# Fitting a helical minibinder to ribosome-binding factor A

This site on ribosome-binding factor A from Christensenella posed a mixed chemical problem. Hydrophobic side chains from its helices and loops lay among charged groups and exposed backbone, so a binder had to cover the greasy surface without stranding the polar atoms beside it.

The target sequence was: MATNRINRIDEEVKRALSEIIRNDVKDDRLSGMTTVTKVEITPDLKFGKVYVSVYGTEKEKRASIDALTHGASFIRMKLAGAVDLRRVPELAFVLDDSIEYSIKISKLIDDVNSKETK

The starting design, a three-helix minibinder of 69 residues, was: DSYKERMIRKFKKHFKKNLKKLKKKGYDTSKIIKAYENIVKMAKESDDDDKLLTLMIKFLYALINLIAQ

Backbone model:
């Protein structure tokens, strides 16, 4: 349903957030194996839902989301400097566990051993 | 040390833990080890750390799911 402009904004913000989380968030609760899988920004740019996958136990996953949520204002401030949007959305971080069950090991082995990763 | 080095180090640590569990359950791990080595090589050569990190997480969870069977 998103237009080309909304898709570009979601993707631009996803890339910026990935870099900010990787480089600027210094919280010991944040797992080193955390990735942003999807960003959904409302058309009015007021709110952004940030989907995050975490490798770890359920306790570690929750701790990582808590760390990102605690740092949300700092992350939003960095986002404001990284993107050129008329409004910088307020961010909500949610756990995305879809990646945990997305593929069978045999398929992944074949892909990695025969093809470039995507 | 760099972000990429930390990413690969964490991946290696988690892989070794899962590999021990697979070997204990009697799995033939030869293809899994080859896939691991290719992912590490991809990570060292790639400029797209987010894509590689996603692949690493997928791979580790696929191992966990195999162990749980």
């Amino acid at each position: 349903m998103a237009t080309n402009r909304i898709n570009r904004i979601d993707e631009e913000v996803k890339r910026a957030l990935s870099e900010i989380i990787r480089n600027d968030v210094k919280d010991d609760r944040l797992s080193g194996m955390t990735t942003v899988t999807k960003v959904e920004i409302t058309p009015d740019l007021k709110f952004g839902k940030v989907y995050v996958s975490v490798y770890g136990t359920e306790k570690e996953k929750r701790a990582s989301i808590d760390a990102l949520t605690h740092g949300a204002s700092f992350i939003r401030m960095k986002l404001a400097g990284a993107v050129d949007l008329r409004r910088v959305p307020e961010l909500a971080f949610v756990l995305d566990d879809s990646i945990e069950y997305s593929i069978k090991i045999s398929k992944l082995i074949d892909d990695v051993n025969s093809k470039e990763t995507k | 040390d760099s972000y990429k080095e930390r990413m690969i180090r964490k991946f290696k640590k988690h892989f070794k833990k899962n590999l021990k569990k697979l070997k204990k359950k009697g799995y033939d791990t030869s293809k899994i080890i080859k896939a691991y080595e290719n992912i590490v090589k991809m990570a060292k050569e790639s400029d797209d750390d987010d894509k590689l990190l996603t692949l690493m997480i997928k791979f580790l969870y696929a191992l966990i799911n195999l162990i749980a069977q």

All structures and binding changes described here were predicted by computation, and none was measured.

## Tyr3→Phe + Lys10→Gln + Ser30→Lys

This variant was worth a look, because its three mutations left predicted binding about where it started. In binder helix 1, Phe3 lay against target Arg22 as the tyrosine had. Gln10 stayed on target Gly32 and Met33 and added a hydrogen bond to the Met33 backbone, while binder position 30 remained off the interface. The starting design stayed the running best.

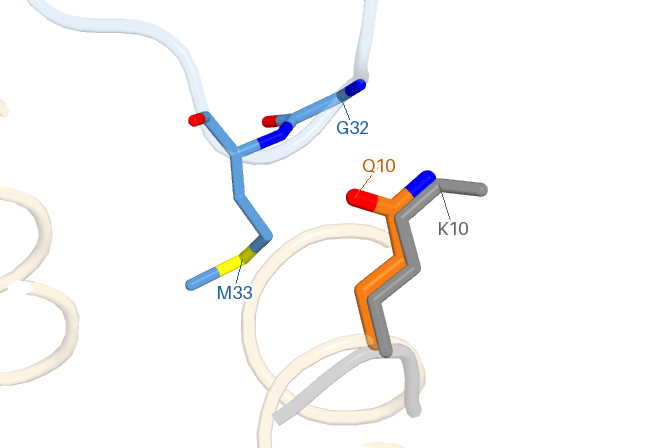
Lys10→Gln beside target Gly32 and Met33, with the old side chain gray, the new one orange and target residues blue. Here and below, any dashes link polar atoms that lie close in one sampled model; the description keeps to bonds found in a majority of the models.

## Lys34→Arg + Lys41→Arg

Built from the running best, this variant was predicted to be neither stronger nor weaker. Both helix 2 mutations preserved a positive charge. Arg34 rested on target Asn113 as the lysine had, and Arg41 only grazed target Glu116, apparently too lightly to matter. Neither was kept.

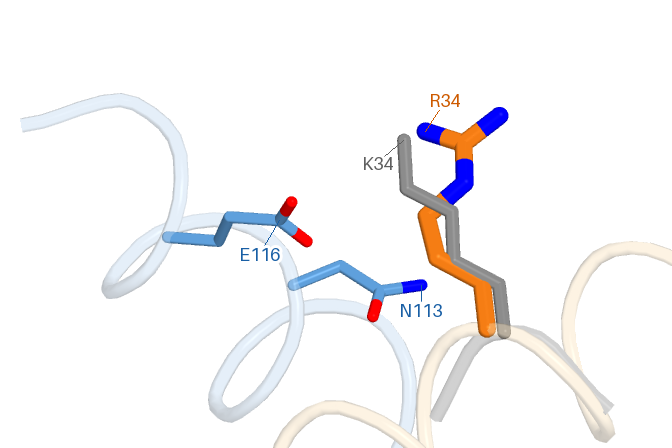
Lys34→Arg with target Asn113 and Glu116.

## Asp50→Lys + Lys58→Ala + Phe59→Met

This variant's modelled binding fell far below the running best, and no reliable complex emerged. In helix 3, Asp50 had formed a salt bridge with target Arg22, Lys58 had covered target Ile99, and Phe59 had met target Ile105 and Leu108. Placing a positive charge opposite an arginine while thinning the hydrophobic packing could explain the loss, though the effects could not be separated. The variant was dropped.

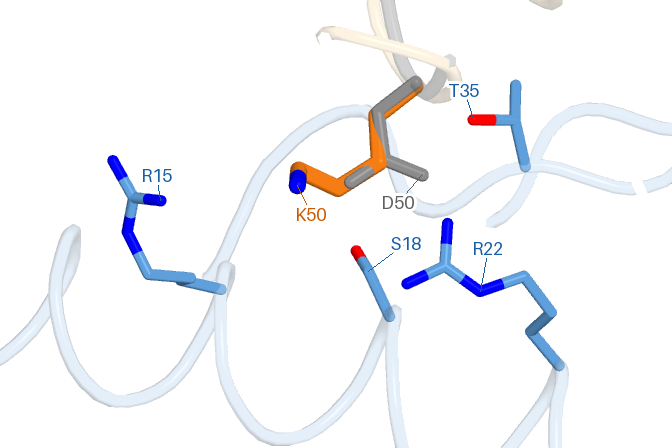
Asp50→Lys with target Arg15, Ser18, Arg22 and Thr35.

## Tyr3→Phe + Lys16→Ala + Lys41→Arg

For this variant, predicted binding was higher, and it became the running best. Phe3 kept the contact with target Arg22, while Ala16 and Arg41 had no lasting partner on the target. Elsewhere, binder Lys10 gained a hydrogen bond to the target Ser31 backbone, the binder Lys31 backbone bonded to target Asn113, and binder Leu55 reached target Leu108. Alanine favors helices, so the benefit may have been indirect, but no single mutation could be credited.

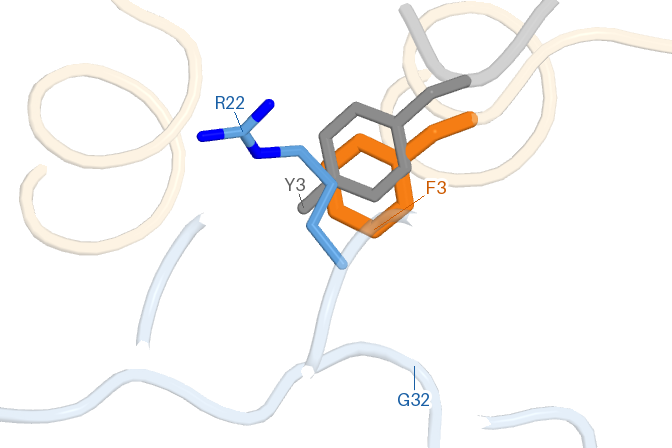
Tyr3→Phe with target Arg22 and Gly32.

## Asn38→Thr + Leu53→Gln + Tyr61→His

These mutations were predicted to disfavor complex formation strongly, and were discarded. Binder Tyr61 had hydrogen-bonded to the backbone of target Val54 and Gly56 while lying against Val54, Tyr55 and Glu100. The shorter histidine kept only the Gly56 bond and the Tyr55 contact. Thr38 gave up a hydrogen bond to target Asn113 for contact with Val112. Gln53 made new hydrogen bonds to target Thr34 and Thr35, but these apparently did not compensate.

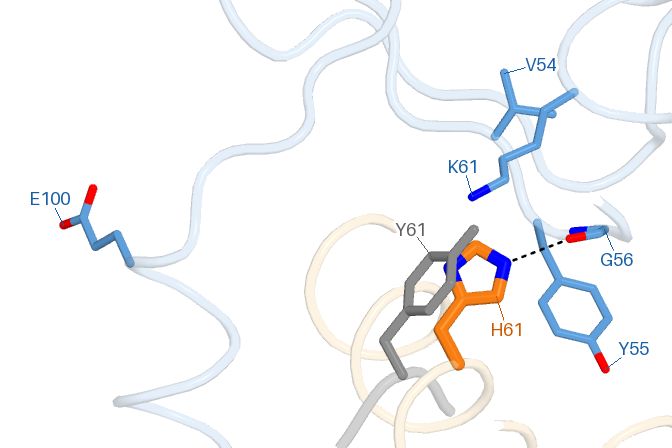
Tyr61→His with target Val54, Tyr55, Gly56, Lys61 and Glu100.

## Lys10→Asn + Leu60→Val + Asn65→Ser

This combination was of interest because it severely impaired predicted binding, leaving no trustworthy bound arrangement. Binder Lys10 had lain along target Ser31 to Met33, Leu60 had covered target Met33 and Tyr55, and Asn65 had bonded to the target Glu100 backbone. Every replacement was shorter, so lost reach was a plausible cause. None was retained.

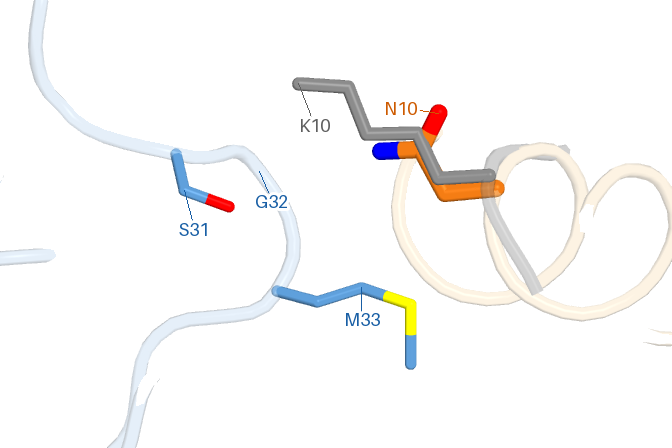
Lys10→Asn with target Ser31, Gly32 and Met33.

## Lys10→Gln + Leu52→Asp

Made from the running best, this variant was computed to bind about equally well, and was not adopted. Gln10 traded the lysine's hydrogen bond to the target Ser31 backbone for one to the Met33 backbone, perhaps an even exchange. Binder position 52 stayed clear of the target, which may explain why it tolerated a charge.

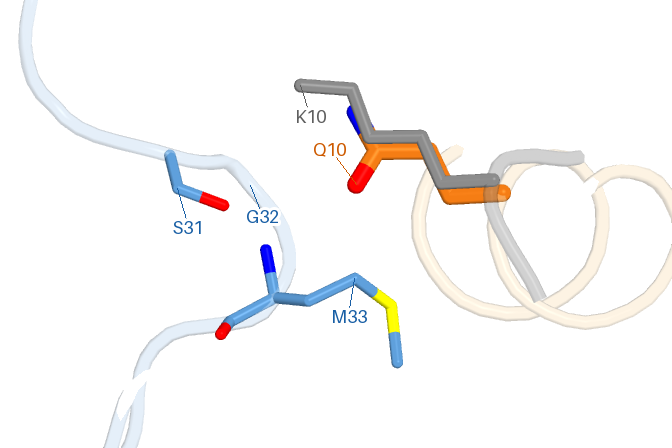
Lys10→Gln with target Ser31, Gly32 and Met33.

## Lys58→His + Leu66→Val

In predicted binding, this variant underperformed the running best and was set aside. His58 still met target Ile99, and Val66 settled against target Ile105, which the leucine had only brushed. Those contacts did not explain the decline. However, binder Ile57 lost target Ile99 and binder Lys10 lost its bond to target Ser31, suggesting a shift in how the helices were seated.

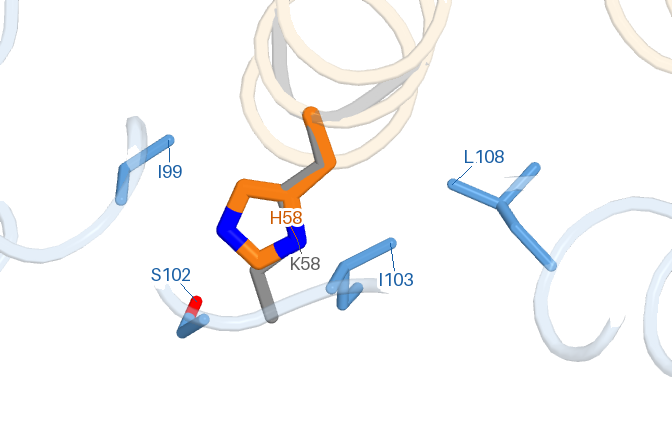
Lys58→His with target Ile99, Ser102, Ile103 and Leu108.

## Lys10→Gln + Lys34→Arg + Ile64→Val

With these mutations, computed binding was higher, and all three entered the running best. Arg34 kept its contact with target Asn113 and added a salt bridge to Glu116. Gln10 now touched only target Met33, and the smaller Val64 still met target Tyr55. The salt bridge was a tempting explanation, but the same arginine had not formed it in an earlier variant, and its contribution was not isolated here.

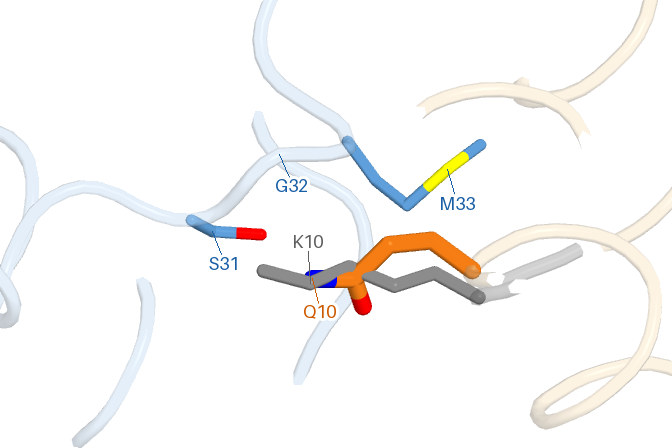
Lys10→Gln beside target Ser31, Gly32 and Met33.

## Arg34→Trp + Asn65→Tyr

This pair was expected to disfavor complex formation by a wide margin, and was rejected. Trp34 lost the arginine's contacts with target Asn113 and Glu116. Tyr65 leaned on target Glu100 but lacked the asparagine's hydrogen bond to its backbone. Binder Phe59 and Leu63 also came away from target Ile105, and binder Leu55 from target Leu108, as though the bulky rings had disturbed the fit of helix 3.

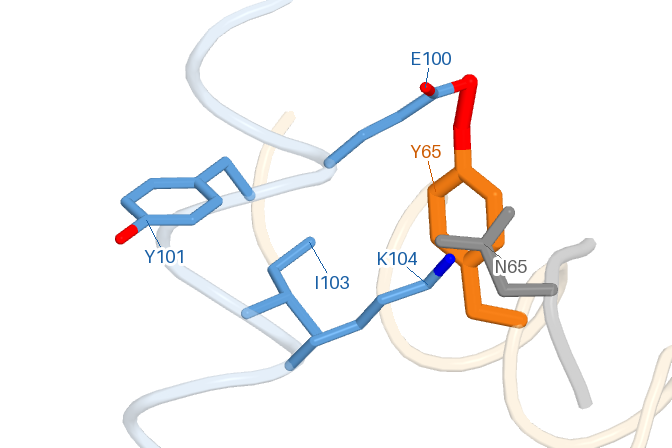
Asn65→Tyr with target Glu100, Tyr101, Ile103 and Lys104.

## His14→Phe + Asp50→Ser + Leu66→Pro

This variant merited a look because it weakened modelled binding. Phe14 added target Met33 to its contact with Tyr55, but Ser50 reduced the salt bridge with target Arg22 to a hydrogen bond. Pro66 lost target Ile105 and, lacking a backbone NH, may have frayed the end of helix 3. Either loss could have outweighed the added packing, and the running best stood.

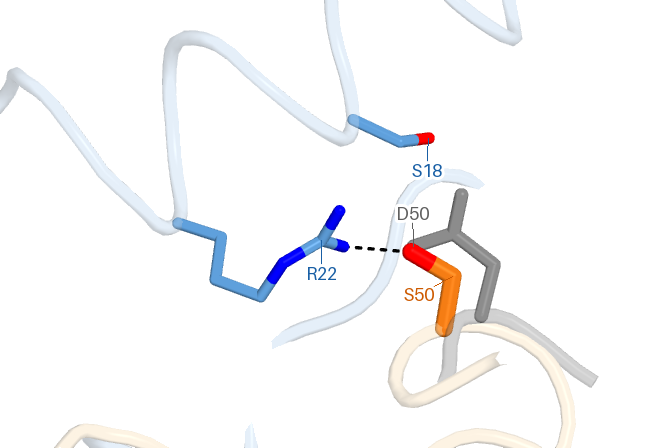
Asp50→Ser with target Ser18 and Arg22.

## Tyr36→His + Ala62→Gly

Derived from the running best, this variant was the stronger predicted binder and replaced it. Binder position 36 had no persistent target contact before or after. Ala62 had rested on target Ile105, whereas Gly62 only skimmed target Ile103 and Ile105. Removing a methyl group might have eased the fit of neighboring side chains, but the contacts did not account for the gain.

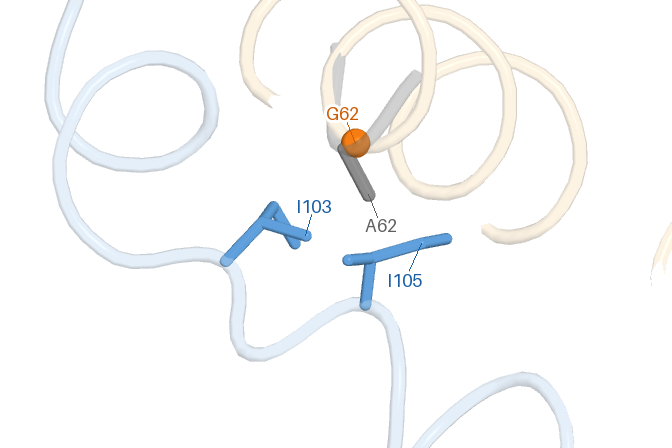
Ala62→Gly with target Ile103 and Ile105.

## Lys58→Gly + Tyr61→Ile

This variant's computed binding trailed the running best, so it was not kept. The long chain of binder Lys58 had lain across target Ile99 and Ile103, which glycine scarcely reached. Ile61 touched target Ile99 and Glu100 but left Val54 and Tyr55, and it had no hydroxyl to bond to the target backbone. Both mutations probably removed useful interactions.

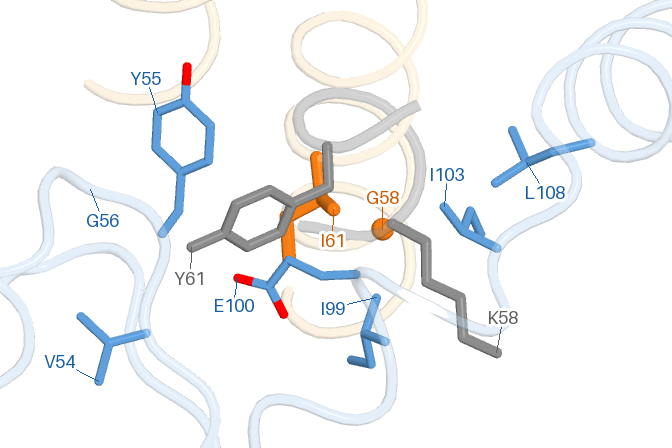
Tyr61→Ile + Lys58→Gly with target Val54, Tyr55, Gly56, Ile99, Glu100, Ile103 and Leu108.

## Asn18→Leu + Arg41→Lys + Val64→Asp

For this variant, predicted binding held steady, and the running best was unchanged. Leu18 lost the asparagine's hydrogen bond to target Tyr55, while Asp64 made one to that tyrosine and still lay against it. One polar partner may have substituted for another. Lys41 gave up only faint contacts with target Glu116 and Lys118.

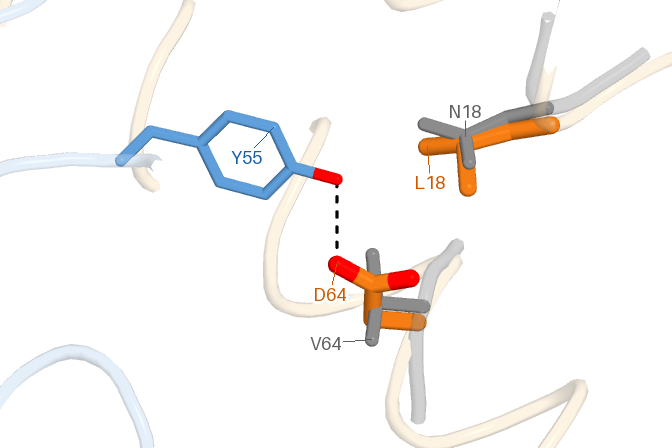
Val64→Asp + Asn18→Leu with target Tyr55.

## Ala35→Asn + Leu60→Tyr

These mutations were predicted to hinder complex formation greatly, and the binder could not be placed with confidence. Binder Ala35 had sat against target Ile109, its backbone bonded to target Asn113, and binder Leu60 had adjoined target Tyr55. Larger, more polar side chains may have crowded these close approaches. Neither was carried forward.

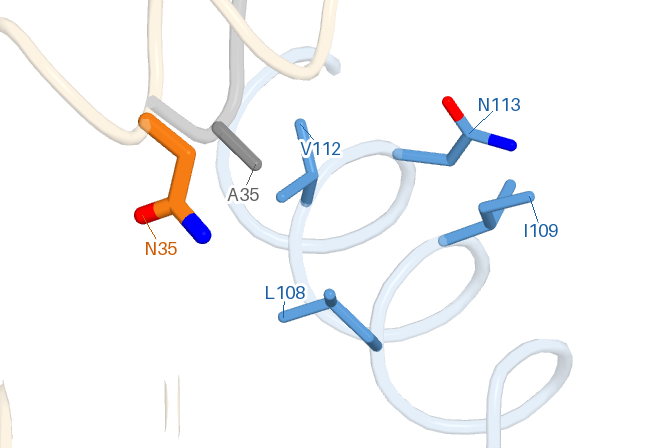
Ala35→Asn with target Leu108, Ile109, Val112 and Asn113.

## His14→Leu + Arg34→Lys

This pair was worth noting because it scarcely moved predicted binding. Leu14 preserved the contact with target Tyr55, and Lys34 the contact with target Asn113. In the running best, Arg34 no longer formed its salt bridge to target Glu116, so returning to lysine probably sacrificed little. The variant was not adopted.

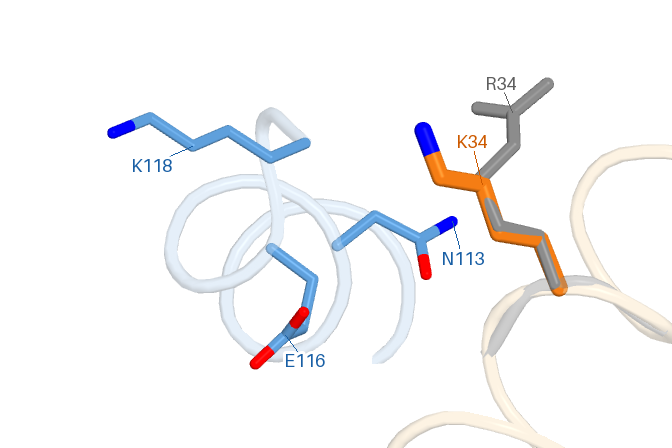
Arg34→Lys with target Asn113, Glu116 and Lys118.

## Phe11→Lys + Met42→Trp + Tyr61→Met

This variant's modelled binding lagged far behind the running best, and it was dropped. Met61 touched target Tyr55, Glu100 and Ile103 but could not reproduce the tyrosine's hydrogen bonds. Trp42 made fuller contact with target Val112 and reached Lys115, yet binder Lys58 lost target Ile103 and binder Phe59 lost target Ile105. Lys11 grazed target Met33 as the phenylalanine had, so any cost there may have lain in the binder's own packing.

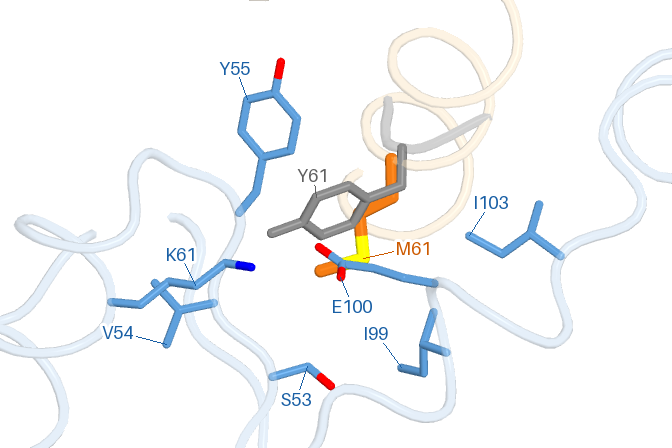
Tyr61→Met with target Ser53, Val54, Tyr55, Lys61, Ile99, Glu100 and Ile103.

## Arg34→Ile + Leu55→Phe + Leu63→Phe

For this variant, computed binding was much lower, and the mutations were discarded. Ile34 still met target Asn113, and Phe55 still met target Leu108 and Val112, while Phe63 made only glancing contact with target Ile105. These modest changes did not explain so large a loss, though rigid rings may have fitted the aliphatic surface less well than leucines.

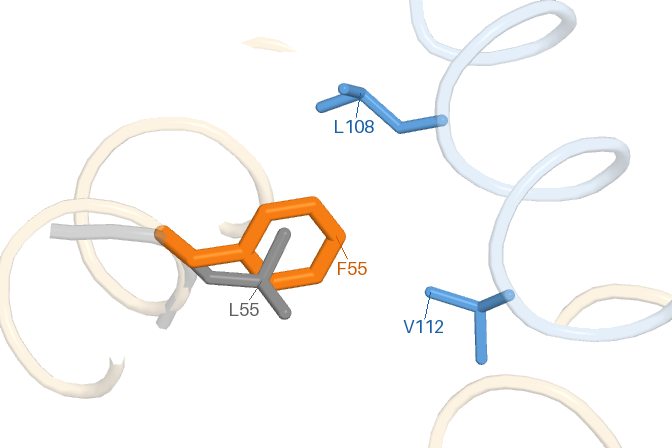
Leu55→Phe with target Leu108 and Val112.

## The resulting design

The best design overall was the Tyr36→His + Ala62→Gly variant, which also carried Tyr3→Phe + Lys16→Ala + Lys41→Arg and Lys10→Gln + Lys34→Arg + Ile64→Val. It was predicted to bind far better than the start, with a confidently modelled interface.

Its sequence was: DSFKERMIRQFKKHFAKNLKKLKKKGYDTSKIIRAHENIVRMAKESDDDDKLLTLMIKFLYGLVNLIAQ

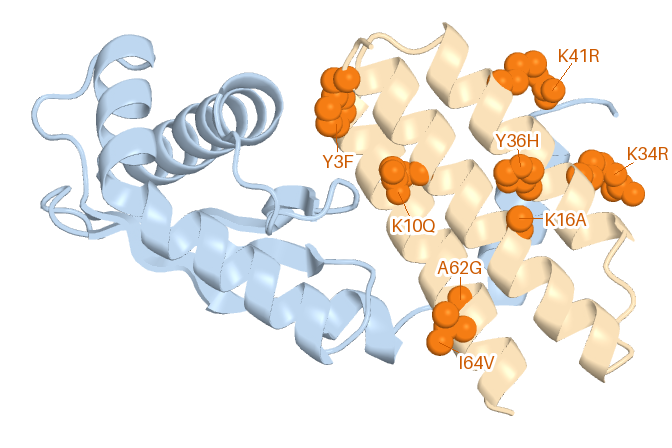
The final complex, with the target pale blue, the binder pale orange and side chains that differ from the start as orange spheres.

## What this target wants from a binder

The predictions favored an interface carried mainly by binder helix 3. Its Leu53, Ile57 and Leu60 covered the patch formed by target Met33, Thr35 and Tyr55. Its Leu55, Phe59 and Leu63 covered target Ile105, Leu108 and Val112, and the long chain of binder Lys58 lay on target Ile99 and Ile103.

Polar anchors accompanied this packing. Binder Tyr61 offered both a ring and a hydroxyl to the target stretch from Val54 to Gly56, and every variant that replaced it fared worse, although always with other mutations present. The favored designs also kept binder Asp50 opposite target Arg22, Thr54 bonded to target Thr35, and Asn65 bonded to the target Glu100 backbone. On helix 2, a small Ala35 and the amide of Asn38 suited the surface around target Ile109 and Asn113.

There was more latitude at the binder's edges, where the predictions accepted tyrosine or phenylalanine at 3, lysine or glutamine at 10, histidine or leucine at 14, lysine or arginine at 34, and isoleucine, valine or aspartate at 64. They disfavored combinations that removed the acid at 50, shortened 58, replaced the hydrogen-bonding side chains at 61 or 65, or added bulk at 35, 55, 60 or 63. The predicted gains came from modest changes around a core of contacts that stayed intact.